User: The target is ribonuclease H from Vibrionaceae: MKKISIYSRGSCDASTRIGFYASQLEYNGRLKNIQGNLSDTTANRCVIVGCIEAVSLLKEACDVEIFTSTKIGVEKYALDKGVNKDLIGELIKLLITKGCKYQFTTLEGQGDWINKKICNNG

The starting design is a 93-residue minibinder: HHRRRRRRRRRRQELLEILKELRRYLREQENPSDFIINFLIIINELIEIIRSGGSEEMYEAILKQFRRYYEEFLRNRDRHRRRRRRRRRRRSQ

How does it sit?

Reply: All structures and binding outcomes here come from computation, not measurement. Binder helix 2 supplies most of the interface: Ile37 lies against target Val74 and Glu75, Ile41 against target Tyr77, Ala78 and Ile92, and Ile42 against target Ile96. Binder Asn44 and Glu45 add polar contacts, while helices 1 and 3 touch the edges of the site.

User: Binder Glu48, in helix 2, has no steady target contact. Is it correct to say that E48Y outperforms the starting design?

Reply: Incorrect; it is predicted to underperform. Tyrosine finds no lasting partner either, so the contacts don't explain the loss.

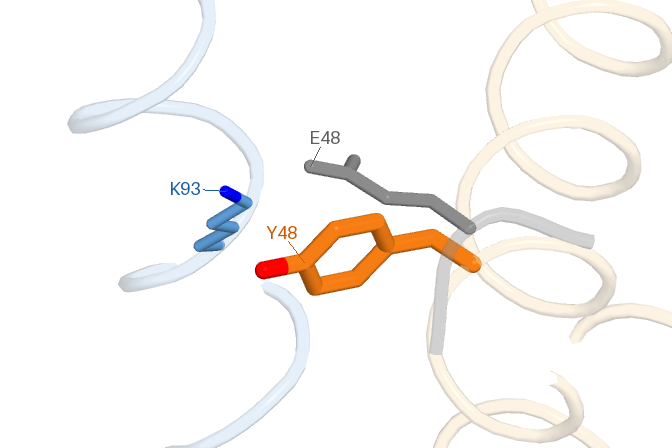
E48Y near target Lys93, with the old side chain gray, the new one orange and the target blue. These views use one predicted model apiece and draw its polar contacts as dashes; the text counts only contacts that most of the models share.

User: Binder Ile37 rests on target Val74 and Glu75, while binder Glu48 is free. Is I37N/E48F a help, a hindrance or neither?

Reply: A large predicted hindrance, with no reliable bound arrangement. Asparagine may be too polar beside target Val74, but either mutation could be responsible.

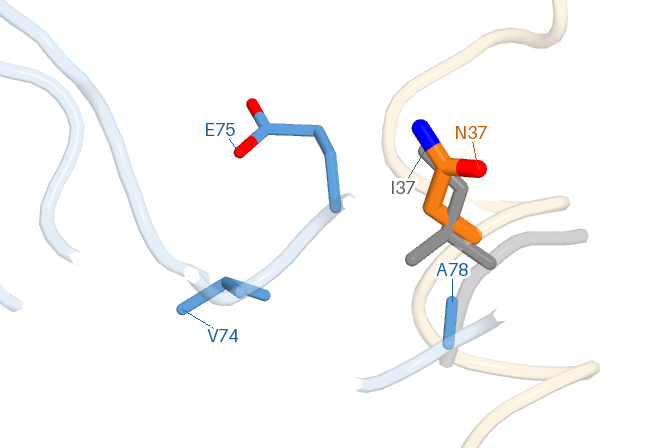
I37N with target Val74, Glu75 and Ala78.

User: Binder Ala61, in helix 3, grazes target Ile96. Classify A61G as affinity-enhancing, affinity-reducing or neutral.

Reply: Affinity-reducing, as modelled. Glycine loses that touch and binder Met58 leaves target Thr97, although binder Pro32 reaches target Glu75 and binder Asn38 reaches target Gln103 and Phe104. Glycine's flexibility may loosen the helix.

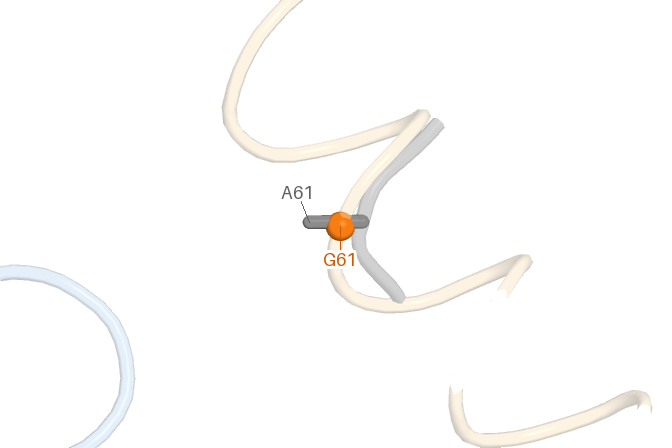
A61G, with the old binder laid onto the new pose and no target residue close enough to draw.

User: I37K/N38L replaces binder Ile37, on target Val74 and Glu75, and binder Asn38, which brushes target Tyr102. Does it improve or worsen binding?

Reply: It worsens predicted binding and leaves the placement uncertain. Lysine could in principle pair with target Glu75, but losing isoleucine's compact packing or asparagine's polar group may matter more.

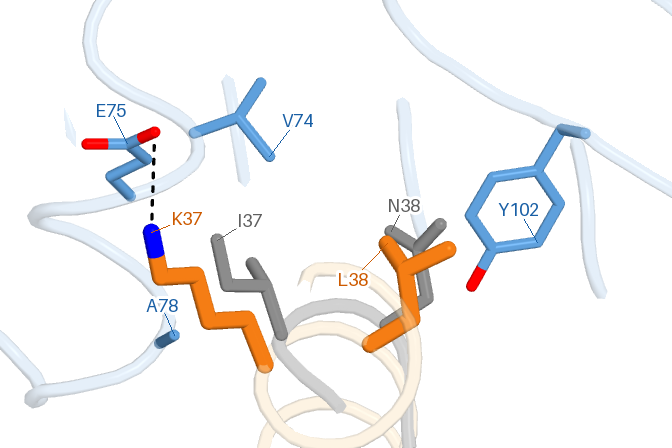
I37K/N38L with target Val74, Glu75, Ala78 and Tyr102.

User: Binder Ile42 sits against target Ile96. Does binding survive I42V intact?

Reply: No, it is predicted to weaken. Valine loses target Ile96 and only skims target Tyr102, although binder Glu45 gains contact with target Ile92. One carbon shorter, valine probably fills this space less well.

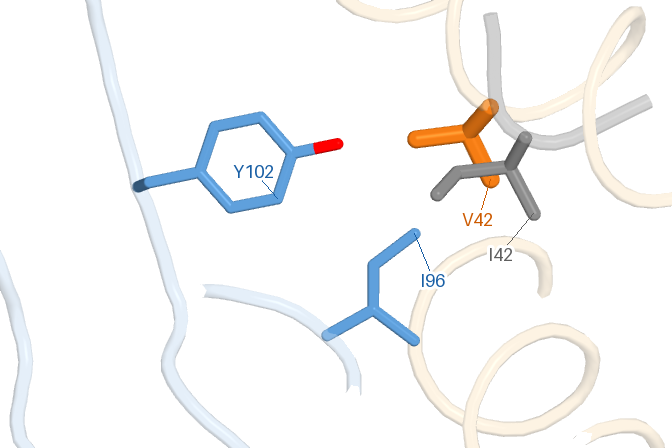
I42V with target Ile96 and Tyr102.

User: Binder Ala61 just reaches target Ile96. Is complex formation favored or disfavored by A61E?

Reply: Disfavored in the prediction, with no dependable pose. A larger, charged side chain may fit poorly beside the nonpolar target Ile96.

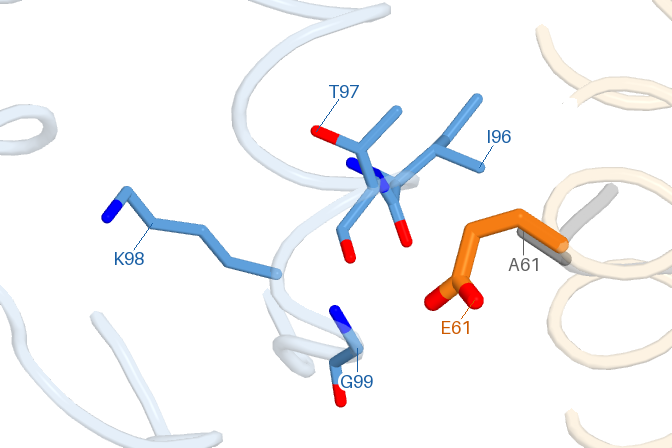
A61E laid onto the earlier design's pose, with target Ile96, Thr97, Lys98 and Gly99.

User: Binder Arg27, in helix 1, leans on target Leu79. Is it correct that R27L outperforms the starting design?

Reply: Correct; it is predicted to bind better and becomes the current lead. Leucine only grazes target Leu79, so added packing doesn't explain the gain. Removing a charge beside that nonpolar residue may help.

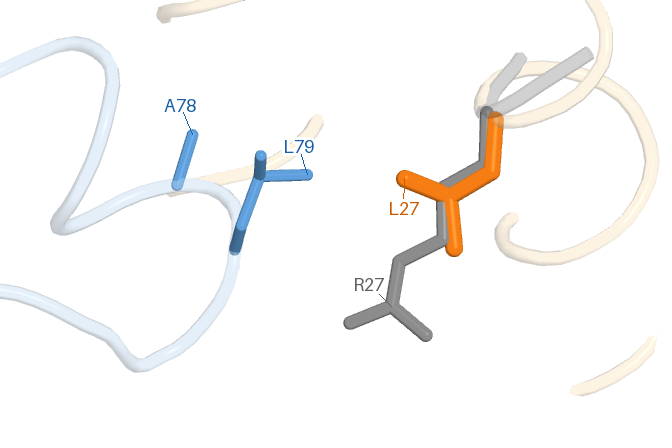
R27L with target Ala78 and Leu79.

User: Binder Ile42 contacts target Ile96, and binder Glu72, in helix 3, has no steady partner. What is your verdict on adding I42V/E72F?

Reply: A major hindrance to predicted binding. No trustworthy pose emerges. I42V was unfavorable alone, but the contacts can't account for a drop this large.

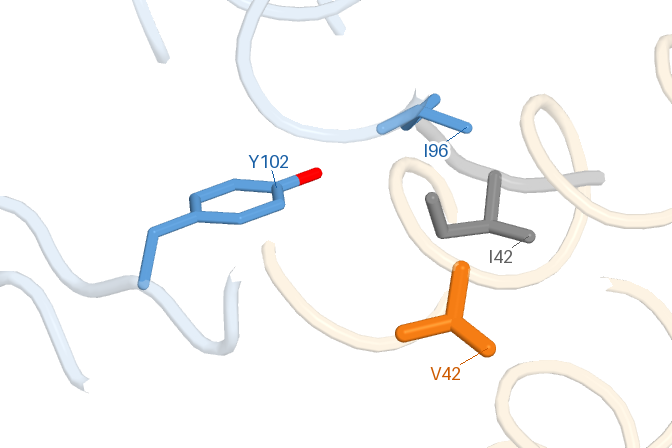
I42V beside target Ile96 and Tyr102.

User: Binder Ile41 nestles among target Tyr77, Ala78 and Ile92, and binder Tyr69, in helix 3, brushes target Tyr102. How would you classify I41L/Y69Q?

Reply: Affinity-enhancing by prediction, so both join R27L in the current lead. Leu41 keeps those partners and adds target Val74, while Gln69 makes no steady contact. Binder Arg23 forms a salt bridge with target Asp80, and binder Leu27 and Ile37 settle on target Leu79, though binder Glu45 loses its bridge to target Lys93. Leucine's branching may suit this hydrophobic patch, but neither mutation is tested alone.

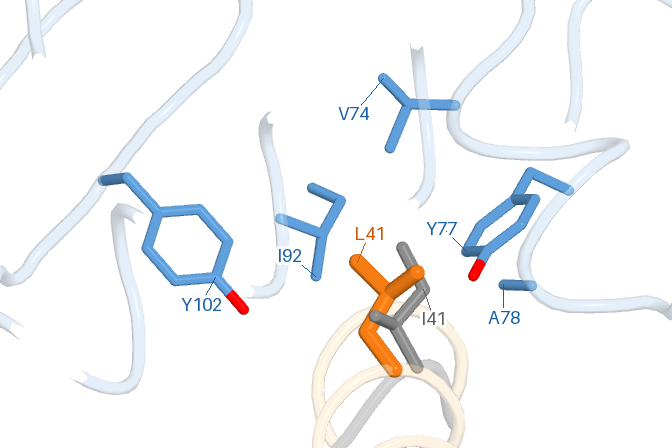
I41L with target Val74, Tyr77, Ala78, Ile92 and Tyr102.

User: Binder Ile42 meets target Ile96, and binder Met58, in helix 3, lies on target Lys93 and Thr97. Does I42V/M58L improve or worsen binding?

Reply: It is expected to worsen it. Val42 keeps target Ile96 here, but Leu58 retains only target Thr97. Binder Asn38 loses a hydrogen bond to target Tyr102, and binder Ala61 slips off target Thr97. Both replacements have less reach, which may loosen the fit.

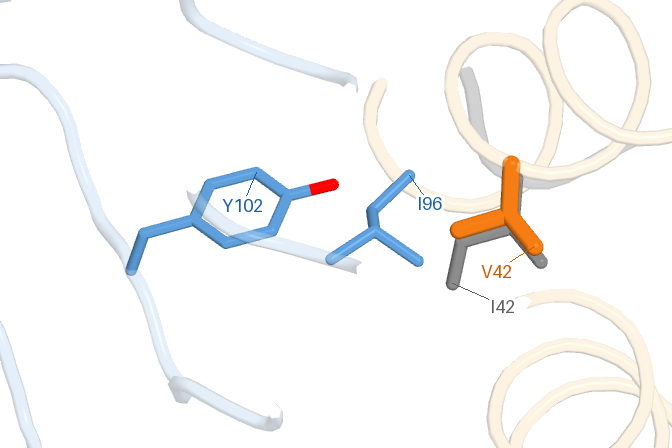
I42V near target Ile96 and Tyr102.

User: Binder Glu45 now lies against target Ile92, Lys93 and Ile96, and binder Glu72 remains free. Does binding survive E45V/E72F intact?

Reply: Yes, and it is predicted to improve, so both enter the current lead. Val45 fits against target Tyr77, Gly89, Ile92 and Lys93, and binder Asn44 and Glu48 gain hydrogen bonds to target Tyr77. Binder Ile37, Ile42 and Met58 give up some packing. A small nonpolar side chain plausibly suits this spot, though Phe72, with no steady contact, could contribute indirectly.

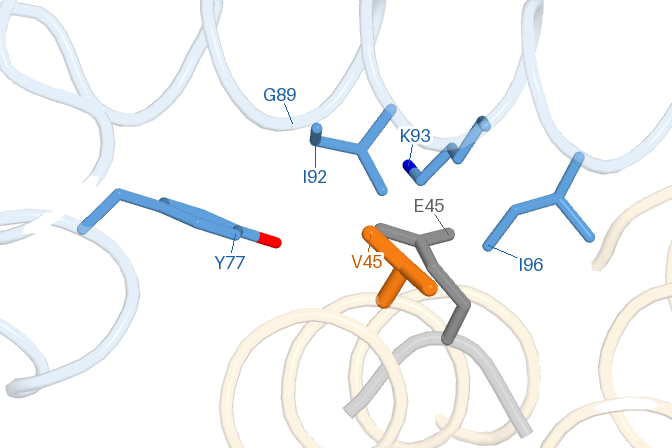
E45V with target Tyr77, Gly89, Ile92, Lys93 and Ile96.

User: Binder Leu27 rests on target Leu79. Is complex formation favored or disfavored by L27W?

Reply: Neither; the prediction is about level, so the current lead stays. Tryptophan covers target Leu79 and Asp80 and hydrogen-bonds to the backbone of target Ala78, while binder Met58 and Ala61 meet target Thr97. Binder Ile37 loses target Ala78, perhaps offsetting these gains.

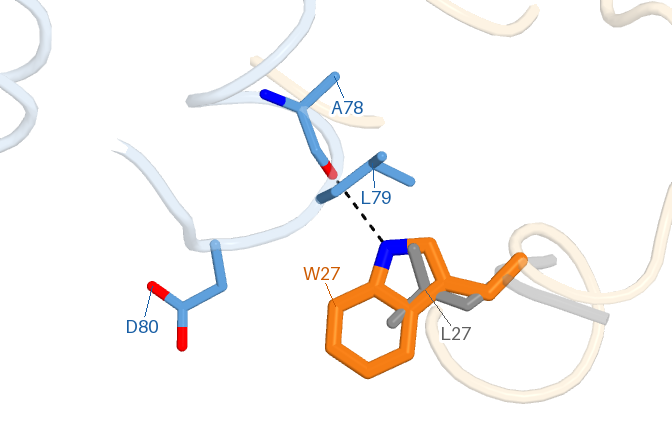
L27W with target Ala78, Leu79 and Asp80.

User: Binder Ile42 now skims target Ile96 and Tyr102, while binder Glu48 hydrogen-bonds to target Tyr77 and forms a salt bridge with target Lys93. Is it correct that I42L/E48Y outperforms the current lead?

Reply: Incorrect; its predicted binding is far worse, with no reliable placement. Tyrosine cannot form that salt bridge, a likely cost, though the reshaped side chain at 42 may also matter.

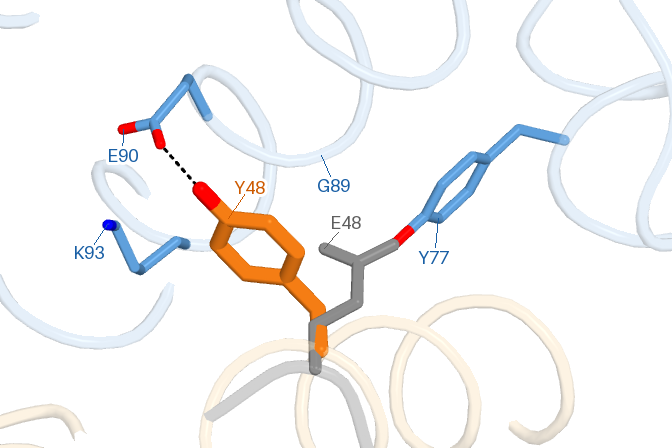
E48Y with target Tyr77, Gly89, Glu90 and Lys93.

User: Binder Leu27 touches target Leu79, and binder Arg87, in helix 3, has no lasting contact. Is L27W/R87G a help or a hindrance?

Reply: Neither, really, as computed, and it isn't kept. Tryptophan repeats its contacts and Gly87 finds no partner. Binder Met58 gains target Thr97 while binder Ile37 and Val45 lose some packing, apparently an even trade.

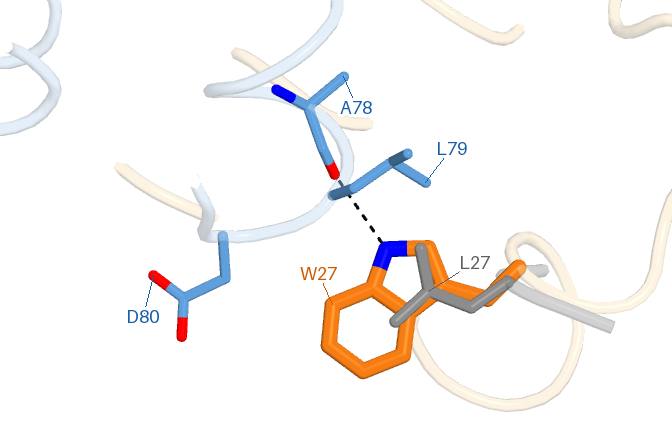
L27W beside target Ala78, Leu79 and Asp80.

User: Binder Leu41 fills the patch of target Val74, Tyr77, Ala78 and Ile92, and binder Glu48 holds target Tyr77 and Lys93. Classify L41G/E48K.

Reply: Strongly affinity-reducing, by prediction. Gly41 scarcely reaches target Tyr77 and Ile92, and Lys48 merely brushes target Glu90. Emptying the hydrophobic center and reversing the charge beside target Lys93 probably both hurt, though their shares are unknown.

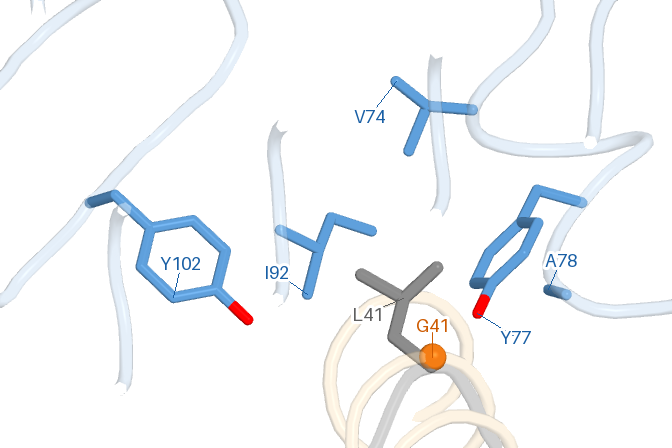
L41G with target Val74, Tyr77, Ala78, Ile92 and Tyr102.

User: E48I/A61L replaces binder Glu48, on target Tyr77 and Lys93, and binder Ala61, lightly touching target Ile96 and Thr97. Does it improve or worsen binding?

Reply: It greatly worsens modelled binding. Ile48 only grazes target Tyr77, and binder Val45 loses target Tyr77 and Gly89. Binder Leu61 and Ile62 pack against target Thr97, which seemingly cannot make up for glutamate's lost polar bonds.

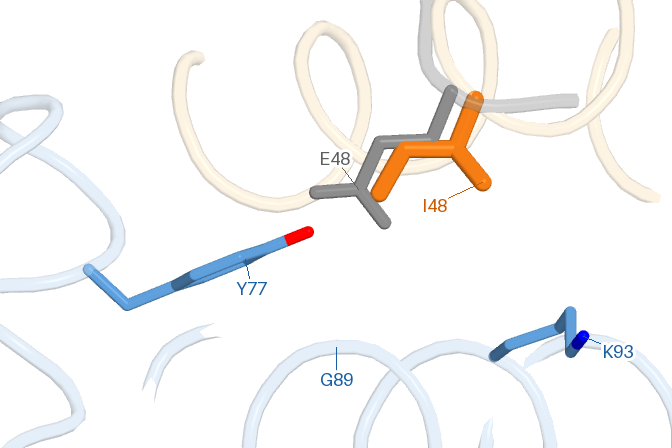
E48I with target Tyr77, Gly89 and Lys93.

User: Binder Leu27 lies on target Leu79, and binder His80, in helix 3, has no steady partner. Does binding survive L27W/H80Y?

Reply: Yes, predicted binding is intact but no better, so the current lead stands. Tryptophan again reaches target Ala78, Leu79 and Asp80, with similar trades elsewhere. Tyr80 makes no lasting contact, probably why it matters little.

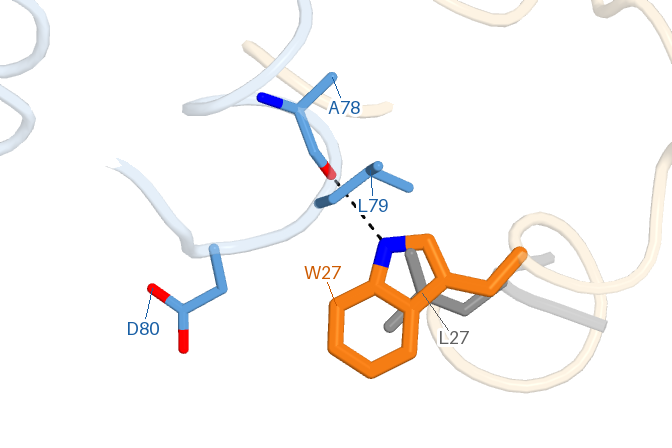
L27W near target Ala78, Leu79 and Asp80.

User: Binder Ile49, in helix 2, leans on target Lys93, and binder Asp78, in helix 3, is free. Is complex formation favored or disfavored by I49M/D78R?

Reply: Neither; it is predicted to be about unchanged. Met49 keeps target Lys93, and Arg78 finds no partner. Binder Met58 and Ile62 gain target Thr97, perhaps balancing the loss of binder Glu48's salt bridge.

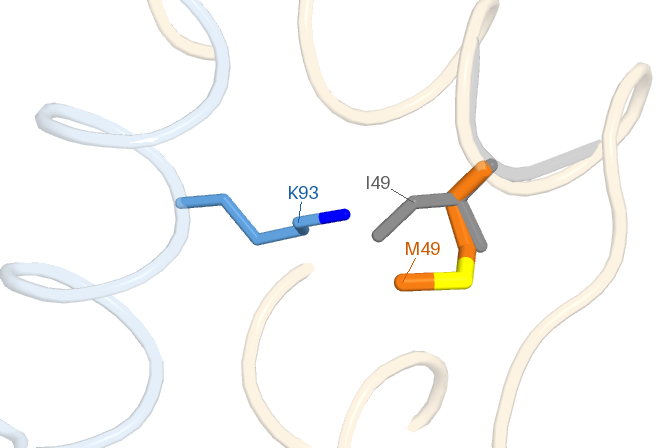
I49M with target Lys93.

User: Which design is best overall?

Reply: The one carrying R27L/I41L/E45V/Y69Q/E72F, with a confidently modelled interface and far better predicted binding than the start: HHRRRRRRRRRRQELLEILKELRRYLLEQENPSDFIINFLLIINVLIEIIRSGGSEEMYEAILKQFRRQYEFFLRNRDRHRRRRRRRRRRRSQ

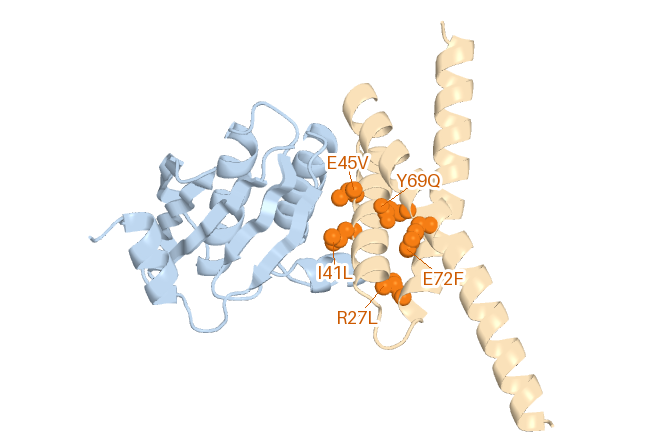
The final complex, target pale blue and binder pale orange, with side chains that differ from the start as orange spheres.

User: What does this target want from a binder?

Reply: The predictions favor a helix with a nonpolar center and polar partners around it. Binder Leu41 and Val45 cover the patch around target Tyr77 and Ile92, flanked by isoleucines at 37 and 42. Binder Glu48 supplies an acid for target Tyr77 and Lys93, Asn44 bonds to the target backbone, and Asn38 to target Tyr102. At the edges, binder Arg23 pairs with target Asp80, and binder Ile62 and Gln65 rest on target Ile96. Leucine or tryptophan serves at binder position 27, and isoleucine or methionine at 49.

The predictions disfavor shortening binder Ile42 or replacing binder Ala61 with glycine or glutamate. Every variant replacing binder Glu48 fares worse, as do those with polar residues at 37 or glycine at 41, though most of that evidence comes from paired mutations. Extra contacts at the rim bring no clear predicted gain, so preserving the central fit comes first.